Student: The target is a YdhG-like domain-containing protein from Betaproteobacteria.

Target sequence: MRSAARPKALVAAWFDFLTPGQRPTCEALQAAIRNAAPDVMEAVKWGNLVFSVHDVVFAAIVPHKAHANLQIFNGSQLPPGLPPLDGVGRGPRTLRCRFTQPVDRVAVEMVISASAALARRLGQSRPPRGGGFFSSSEGSPDSM

Starting minibinder: MKIAEKYFKKYDVPPVVQRVALSLIEKQIENGLAPEDADDLIEFLVRFALFIYKRYGGKLPDLN

Structure prediction before any mutation:
Amino acid sequence: MRSAARPKALVAAWFDFLTPGQRPTCEALQAAIRNAAPDVMEAVKWGNLVFSVHDVVFAAIVPHKAHANLQIFNGSQLPPGLPPLDGVGRGPRTLRCRFTQPVDRVAVEMVISASAALARRLGQSRPPRGGGFFSSSEGSPDSM
Amino acid sequence: MKIAEKYFKKYDVPPVVQRVALSLIEKQIENGLAPEDADDLIEFLVRFALFIYKRYGGKLPDLN
Repeated sequence: MRSAARPKALVAAWFDFLTPGQRPTCEALQAAIRNAAPDVMEAVKWGNLVFSVHDVVFAAIVPHKAHANLQIFNGSQLPPGLPPLDGVGRGPRTLRCRFTQPVDRVAVEMVISASAALARRLGQSRPPRGGGFFSSSEGSPDSM
Repeated sequence: MKIAEKYFKKYDVPPVVQRVALSLIEKQIENGLAPEDADDLIEFLVRFALFIYKRYGGKLPDLN
């Protein structure tokens, strides 16, 4: 019997849905993210694969037809010296990953390490199960 | 939304799936969906919602 959708089952379904062009890049991004932030939790939200630590969502993989974007929700708050990211203002930052080129694992890991560290600090200063209480007031979505 | 309606018609999307797809699209707009990416992403979200609907026996899990 088919079970109700659980977060892990939905992540598997999300990868099954990807085109053959999308899947290798998205898998490489997922692997790099897991390597840089082994405590990350994964979920499918808003049609994307999202990553959180301490209940703070900080990144997403957003597939397109010829590239995938690594979206960094707290990207406007990251320290200097990281690989360049696209975006301005209080909004998220983006690293575009074209399917025709290998994922720059080092760049992804540097950005994710910094973003996850910031997310952990925010999560430590929030009530347990802090989820949506304070969501969307900064450039980082906070959803469960 | 005219882009979403194009894809609802193209893929013969049931009303329950249309409502879910619109919810996903709205979240993407809130997250800063660029206008030049809108058609591509909206089609992806419509197809994804329909795929999950079919995979889960005509029931849609929470995709939010």

All structures and binding outcomes here are predictions from modeled complexes, not measurements.

The first design is D62S. The binder's Asp62 sits in a loop and only grazes target Leu10. What happens?

Tutor: Computed binding goes down. Ser62 grazes Leu10 too, while binder Asn31 loses a backbone hydrogen bond to target Gln71. The local contacts don't explain the drop. The starting design remains the reference, the one each substitution is built on and compared with.

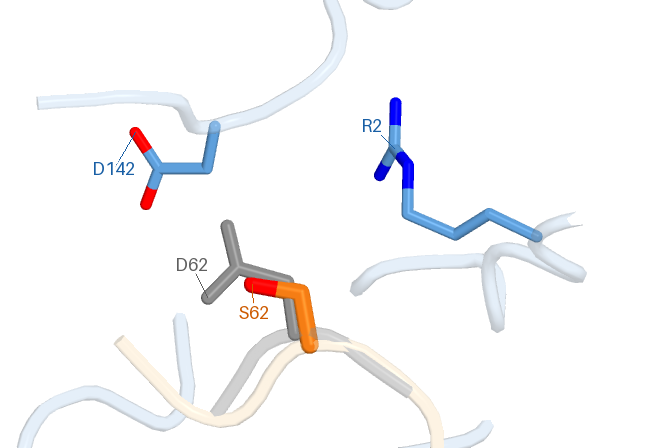
D62S is shown with target Arg2 and Asp142, with the old side chain gray, the new one orange and target residues blue. These views use one predicted model apiece and draw its polar contacts as dashes; the discussion ignores those that don't recur across predictions.

Student: What about F48M? Phe48, on the binder's third helix, lies against target Trp14, Phe17, Val44 and Gly47.

Tutor: It is predicted to destabilize the complex greatly, and no reliable bound arrangement emerges. A flexible methionine probably cannot fill this hydrophobic patch as a broad, flat ring does.

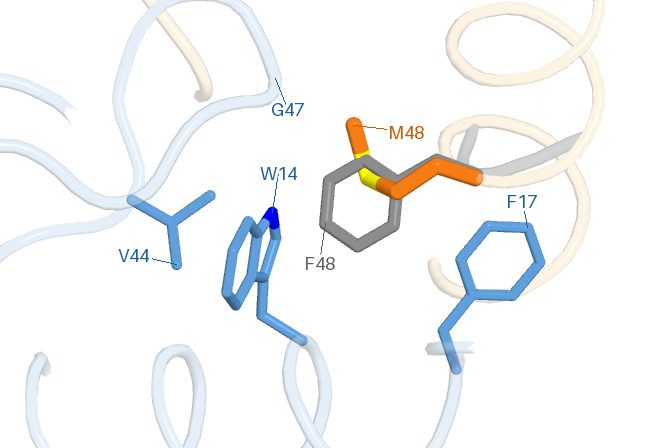
F48M is shown with target Trp14, Phe17, Val44 and Gly47.

Student: And N31L+L41V? Asn31, on the second helix, makes that backbone bond to target Gln71. Leu41, on the third, brushes target Val62, Pro63 and His64.

Tutor: The pair is predicted to strengthen binding and enters the reference. Leu31 rests against target Trp46, and Val41 just reaches His64, though binder Gln28 loses its hydrogen bond to target Asn48. Covering more of the tryptophan may help, but neither substitution is tested alone.

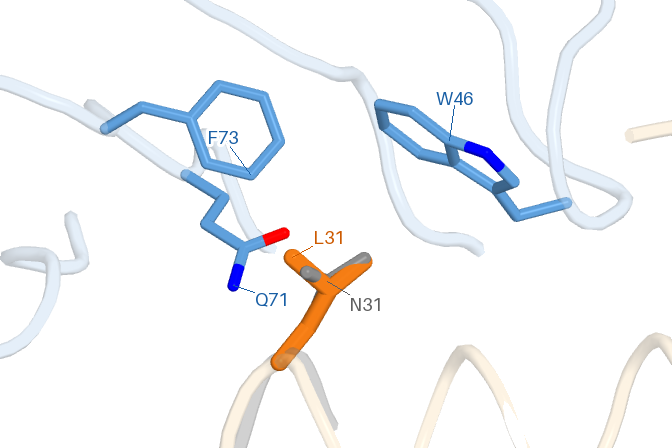
N31L is shown with target Trp46, Gln71 and Phe73.

Student: L45Y+R55G alters the third helix. Leu45 lightly contacts target Trp46 and Gly47, while Arg55 lies against target Ala13 and forms a salt bridge with Asp16. How does it fare?

Tutor: Computed binding goes down sharply. Tyr45 meets Gly47 and hydrogen-bonds to target Asn48, but Gly55 makes no lasting contact, and binder Asp40 and Glu43 lose polar links to the target's His64–Lys65 loop. Glycine removes a salt bridge and may loosen the helix, though the bulky tyrosine could share the blame.

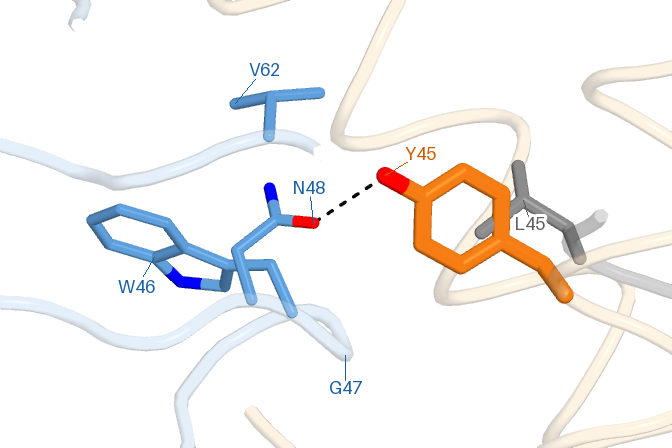
L45Y is shown with target Trp46, Gly47, Asn48 and Val62.

Student: What does L31S do, replacing the leucine that rests on target Trp46?

Tutor: This design is predicted to bind much more weakly. Ser31 has no stable partner, and binder Asp40 and Glu43 lose bonds to target His64 and Lys65, respectively. Serine is probably too small and polar to cover the tryptophan.

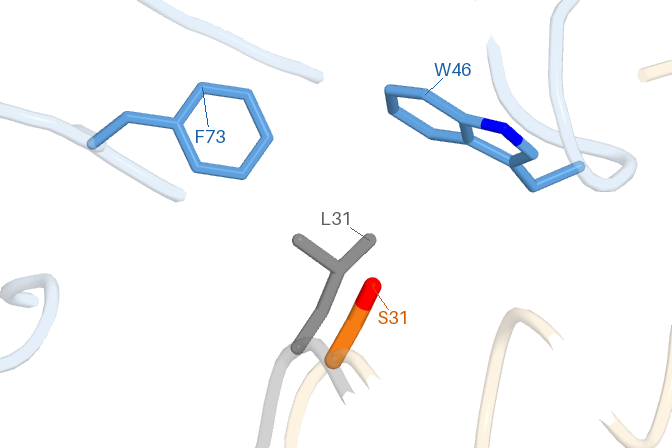
L31S is shown with target Trp46 and Phe73.

Student: How about L24I+F48V? Leu24, on the second helix, also touches target Trp46, and Phe48 occupies the patch around target Trp14 and Phe17.

Tutor: It underperforms badly in silico, with no dependable pose to inspect. Both new residues branch close to the backbone, which suits helices less well, and valine is much smaller than phenylalanine. This design cannot separate their effects.

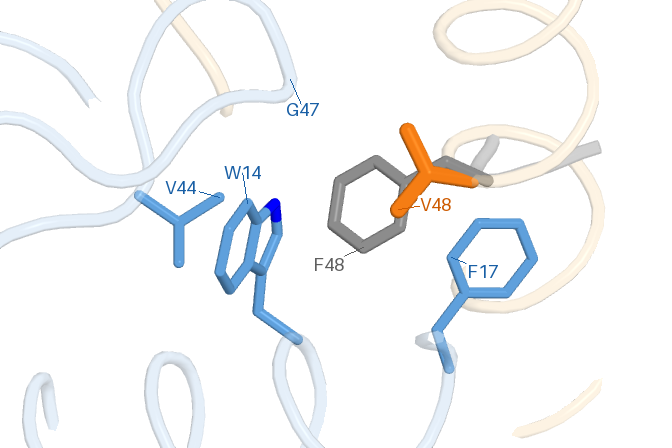
F48V is shown with target Trp14, Phe17, Val44 and Gly47.

Student: E43D+R55P changes two salt-bridging residues on the third helix: Glu43 pairs with target Lys65, and Arg55 with target Asp16. What follows?

Tutor: The pair is predicted to weaken binding severely, and the binder's placement becomes uncertain. Aspartate keeps the charge but shortens the reach, while proline removes a charge and tends to break helices. Either could contribute.

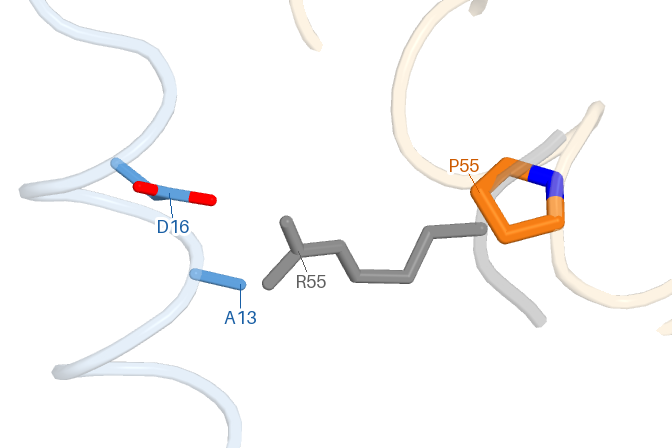
R55P is shown with target Ala13 and Asp16.

Student: And F51V+R55V? Both positions face target Ala13 and Asp16 from the third helix, and Phe51 also meets target Phe17.

Tutor: Computed binding goes down steeply, leaving no trustworthy view of the contacts. Two short valines probably cannot span the gap to the target's helix, and neither can pair with Asp16.

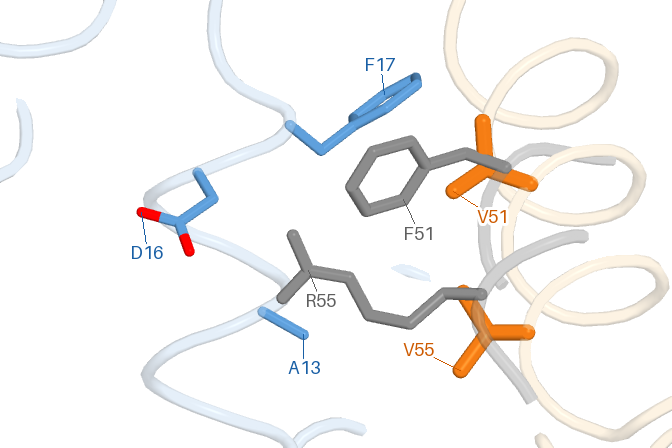
F51V+R55V is shown with target Ala13, Asp16 and Phe17.

Student: What about L24V by itself, where leucine touches target Trp46?

Tutor: It is predicted to bind more weakly. Val24 still contacts Trp46, and binder Pro61 settles against target Leu10. The longer leucine probably fits the ring better or supports the helix better, so keeping a contact need not mean keeping its value.

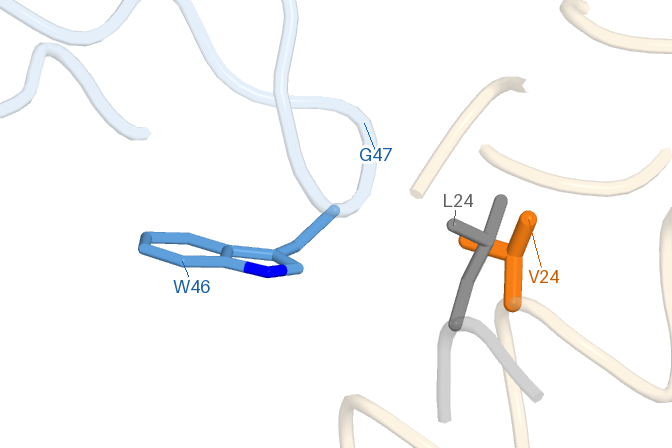
L24V is shown with target Trp46 and Gly47.

Student: In L45M+L63W, Leu45 starts out skimming target Trp46 and Gly47. Leu63, in the binder's tail, touches target Leu10 and shares a backbone hydrogen bond with Trp46. What is the result?

Tutor: These substitutions are predicted to destabilize the complex substantially. Met45 lies against Gly47, and Trp63 keeps the backbone bond but loses Leu10. Binder Asp40 also loses its bond to target His64. Tryptophan may be too bulky for leucine's place, although methionine's share is unknown.

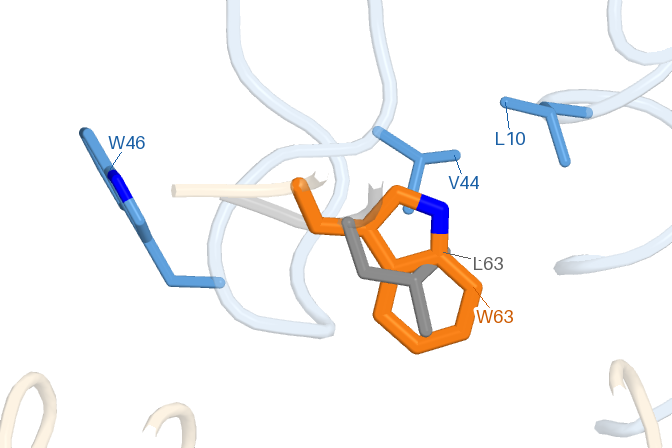
L63W is shown with target Leu10, Val44 and Trp46.

Student: What does F48V do alone, replacing the ring against target Trp14, Phe17, Val44 and Gly47?

Tutor: It greatly underperforms the reference in silico. Val48 retains only Phe17, and binder Gln28 loses its hydrogen bond to the backbone of target Trp46. Hydrophobicity alone seems insufficient without the ring's size and shape. This substitution could by itself account for the L24I+F48V result.

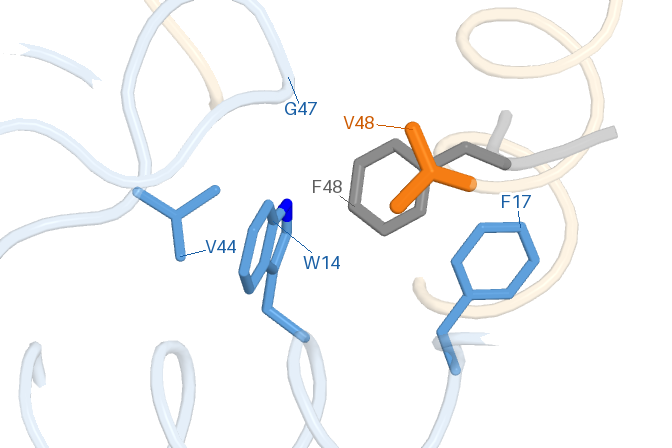
F48V is shown with target Trp14, Phe17, Val44 and Gly47.

Student: And F48S+Y56K? It replaces that same ring along with Tyr56, a third-helix residue that grazes target Ala9 and Leu10.

Tutor: Predicted binding is far weaker, and the modeled arrangement is unreliable. Serine probably leaves the hydrophobic patch unfilled, in line with the other replacements of Phe48. Lysine's effect cannot be separated out.

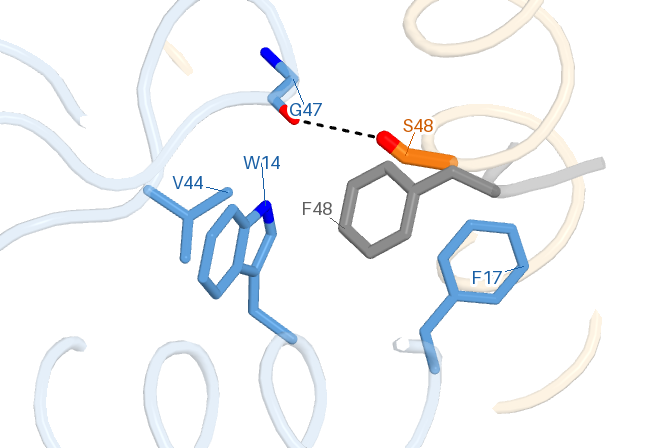
F48S is shown with target Trp14, Phe17, Val44 and Gly47.

Student: P61D changes a tail proline that makes only glancing contact with target Leu10. How does it compare?

Tutor: Computed binding goes down by a wide margin. Asp61 finds no lasting partner, binder Asp40 loses its bond to target His64, and binder Phe51 and Arg55 pack less against target Asp16. Proline's rigidity may position the tail, or the added negative charge may be unfavorable.

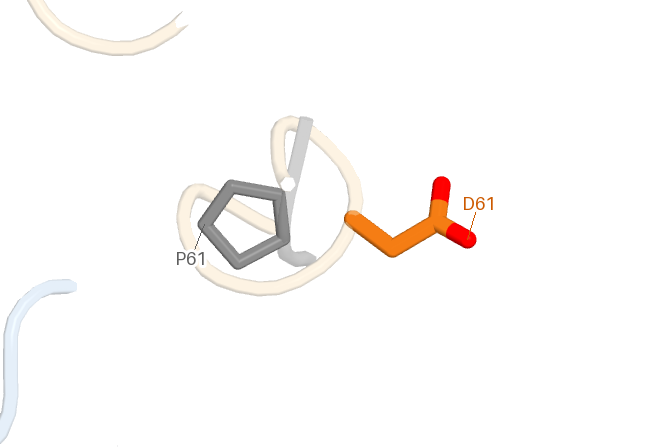
P61D is shown with the old binder overlaid on the new pose and no target residue near enough to draw.

Student: What about A38P+N64Q? Ala38, in the loop before the third helix, has no persistent target contact, and the terminal Asn64 leans on target Trp46.

Tutor: The pair is predicted to weaken binding. Pro38 remains out of contact, and Gln64 only skims target Lys45 and Trp46. Binder Glu36 gains a salt bridge to target Arg96, but binder Asp40 loses its bond to target His64. Looser packing on Trp46 or a stiffened loop may outweigh the gains.

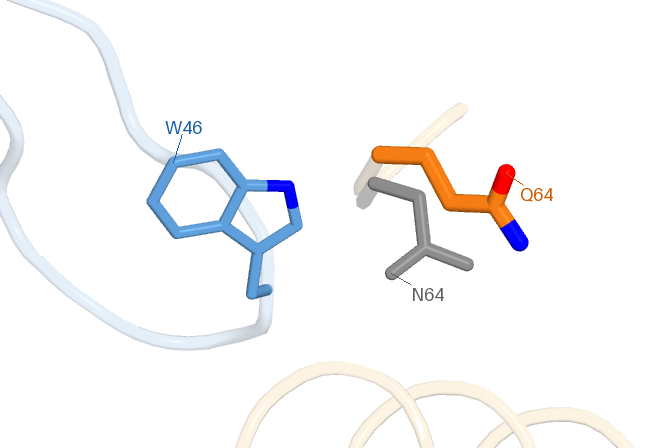
N64Q is shown with target Trp46.

Student: And D37N? Asp37 sits in the same binder loop as Ala38, against target His64.

Tutor: It outperforms the reference in silico and is carried forward. Asn37 itself has no stable target contact, but binder Leu33 now packs against target Gln71 and hydrogen-bonds to it through the backbone. Binder Gln28 regains target Asn48, while some packing on target Leu10 and Asp16 is lost. Removing the charge may let the loop settle differently, though similar gains appear in designs that underperform, so they are not a full explanation.

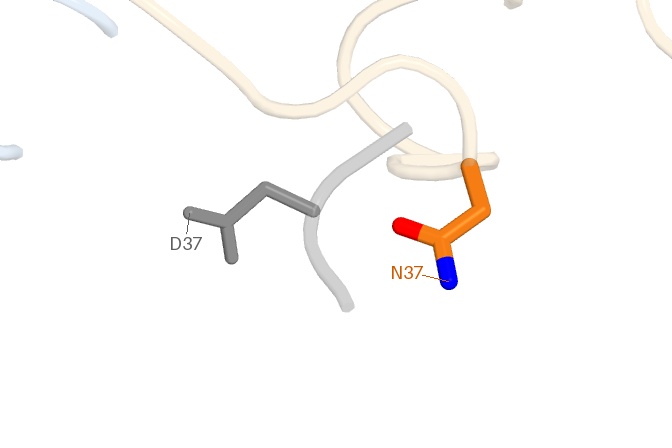
D37N is shown with the old binder overlaid on the new pose and no target residue near enough to draw.

Student: What does A34I do? Ala34 is a binder loop residue without a regular partner on the target.

Tutor: It is predicted to stabilize the complex and joins the reference. Ile34 only brushes target Val62, but binder Val41 now packs there too, and binder Leu63 adds a backbone hydrogen bond with target Gly47. Binder Phe44 loses contact with target Trp14. The larger side chain may help mostly by improving how its neighbors sit.

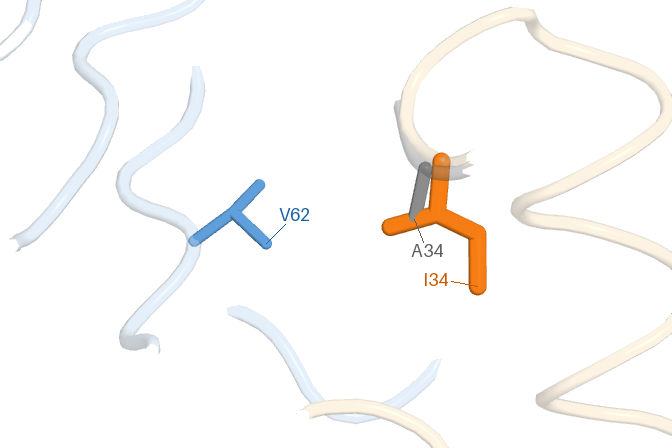
A34I is shown with target Val62.

Student: Which design comes out best overall?

Tutor: The one carrying N31L+A34I+D37N+L41V. It is predicted to bind far more tightly than the start, with a confidently modeled interface.

Its sequence: MKIAEKYFKKYDVPPVVQRVALSLIEKQIELGLIPENADDVIEFLVRFALFIYKRYGGKLPDLN

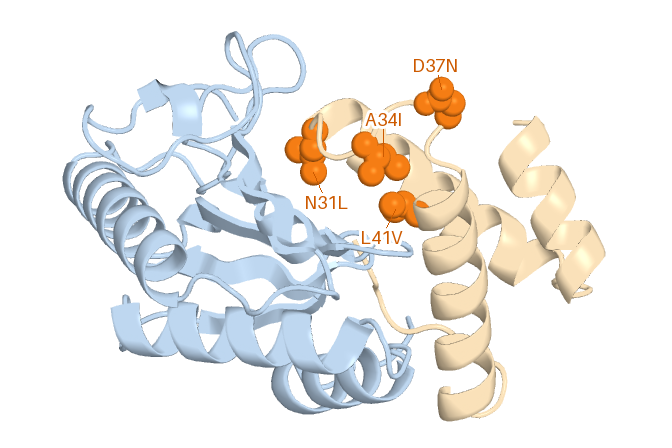
The final complex is shown with the target pale blue, the binder pale orange and the side chains that differ from the start as orange spheres.

Student: So what does this target want from a binder?

Tutor: The predictions favor an aromatic face on the third helix. Binder Phe48 fills the target's Trp14, Phe17, Val44 and Gly47 patch, and binder Phe44 and Phe51 join it around Phe17. They also favor leucines at binder positions 24 and 31 against target Trp46, whose backbone hydrogen-bonds to binder Gln28 and Leu63. Polar contacts flank this core, with binder Arg55 meeting target Asp16, and binder Asp40 meeting target His64 and Lys65, although neither position is tested alone.

The predicted gains lie in and around the loop between the second and third helices, with a larger hydrophobic side chain at 34 and a neutral amide at 37. The predictions argue against shrinking Phe48, Leu24 or Leu31 and, less conclusively, against glycine, proline or valine at 55. They also favor keeping the binder's Pro61 and Asp62, even though both make little contact with the target.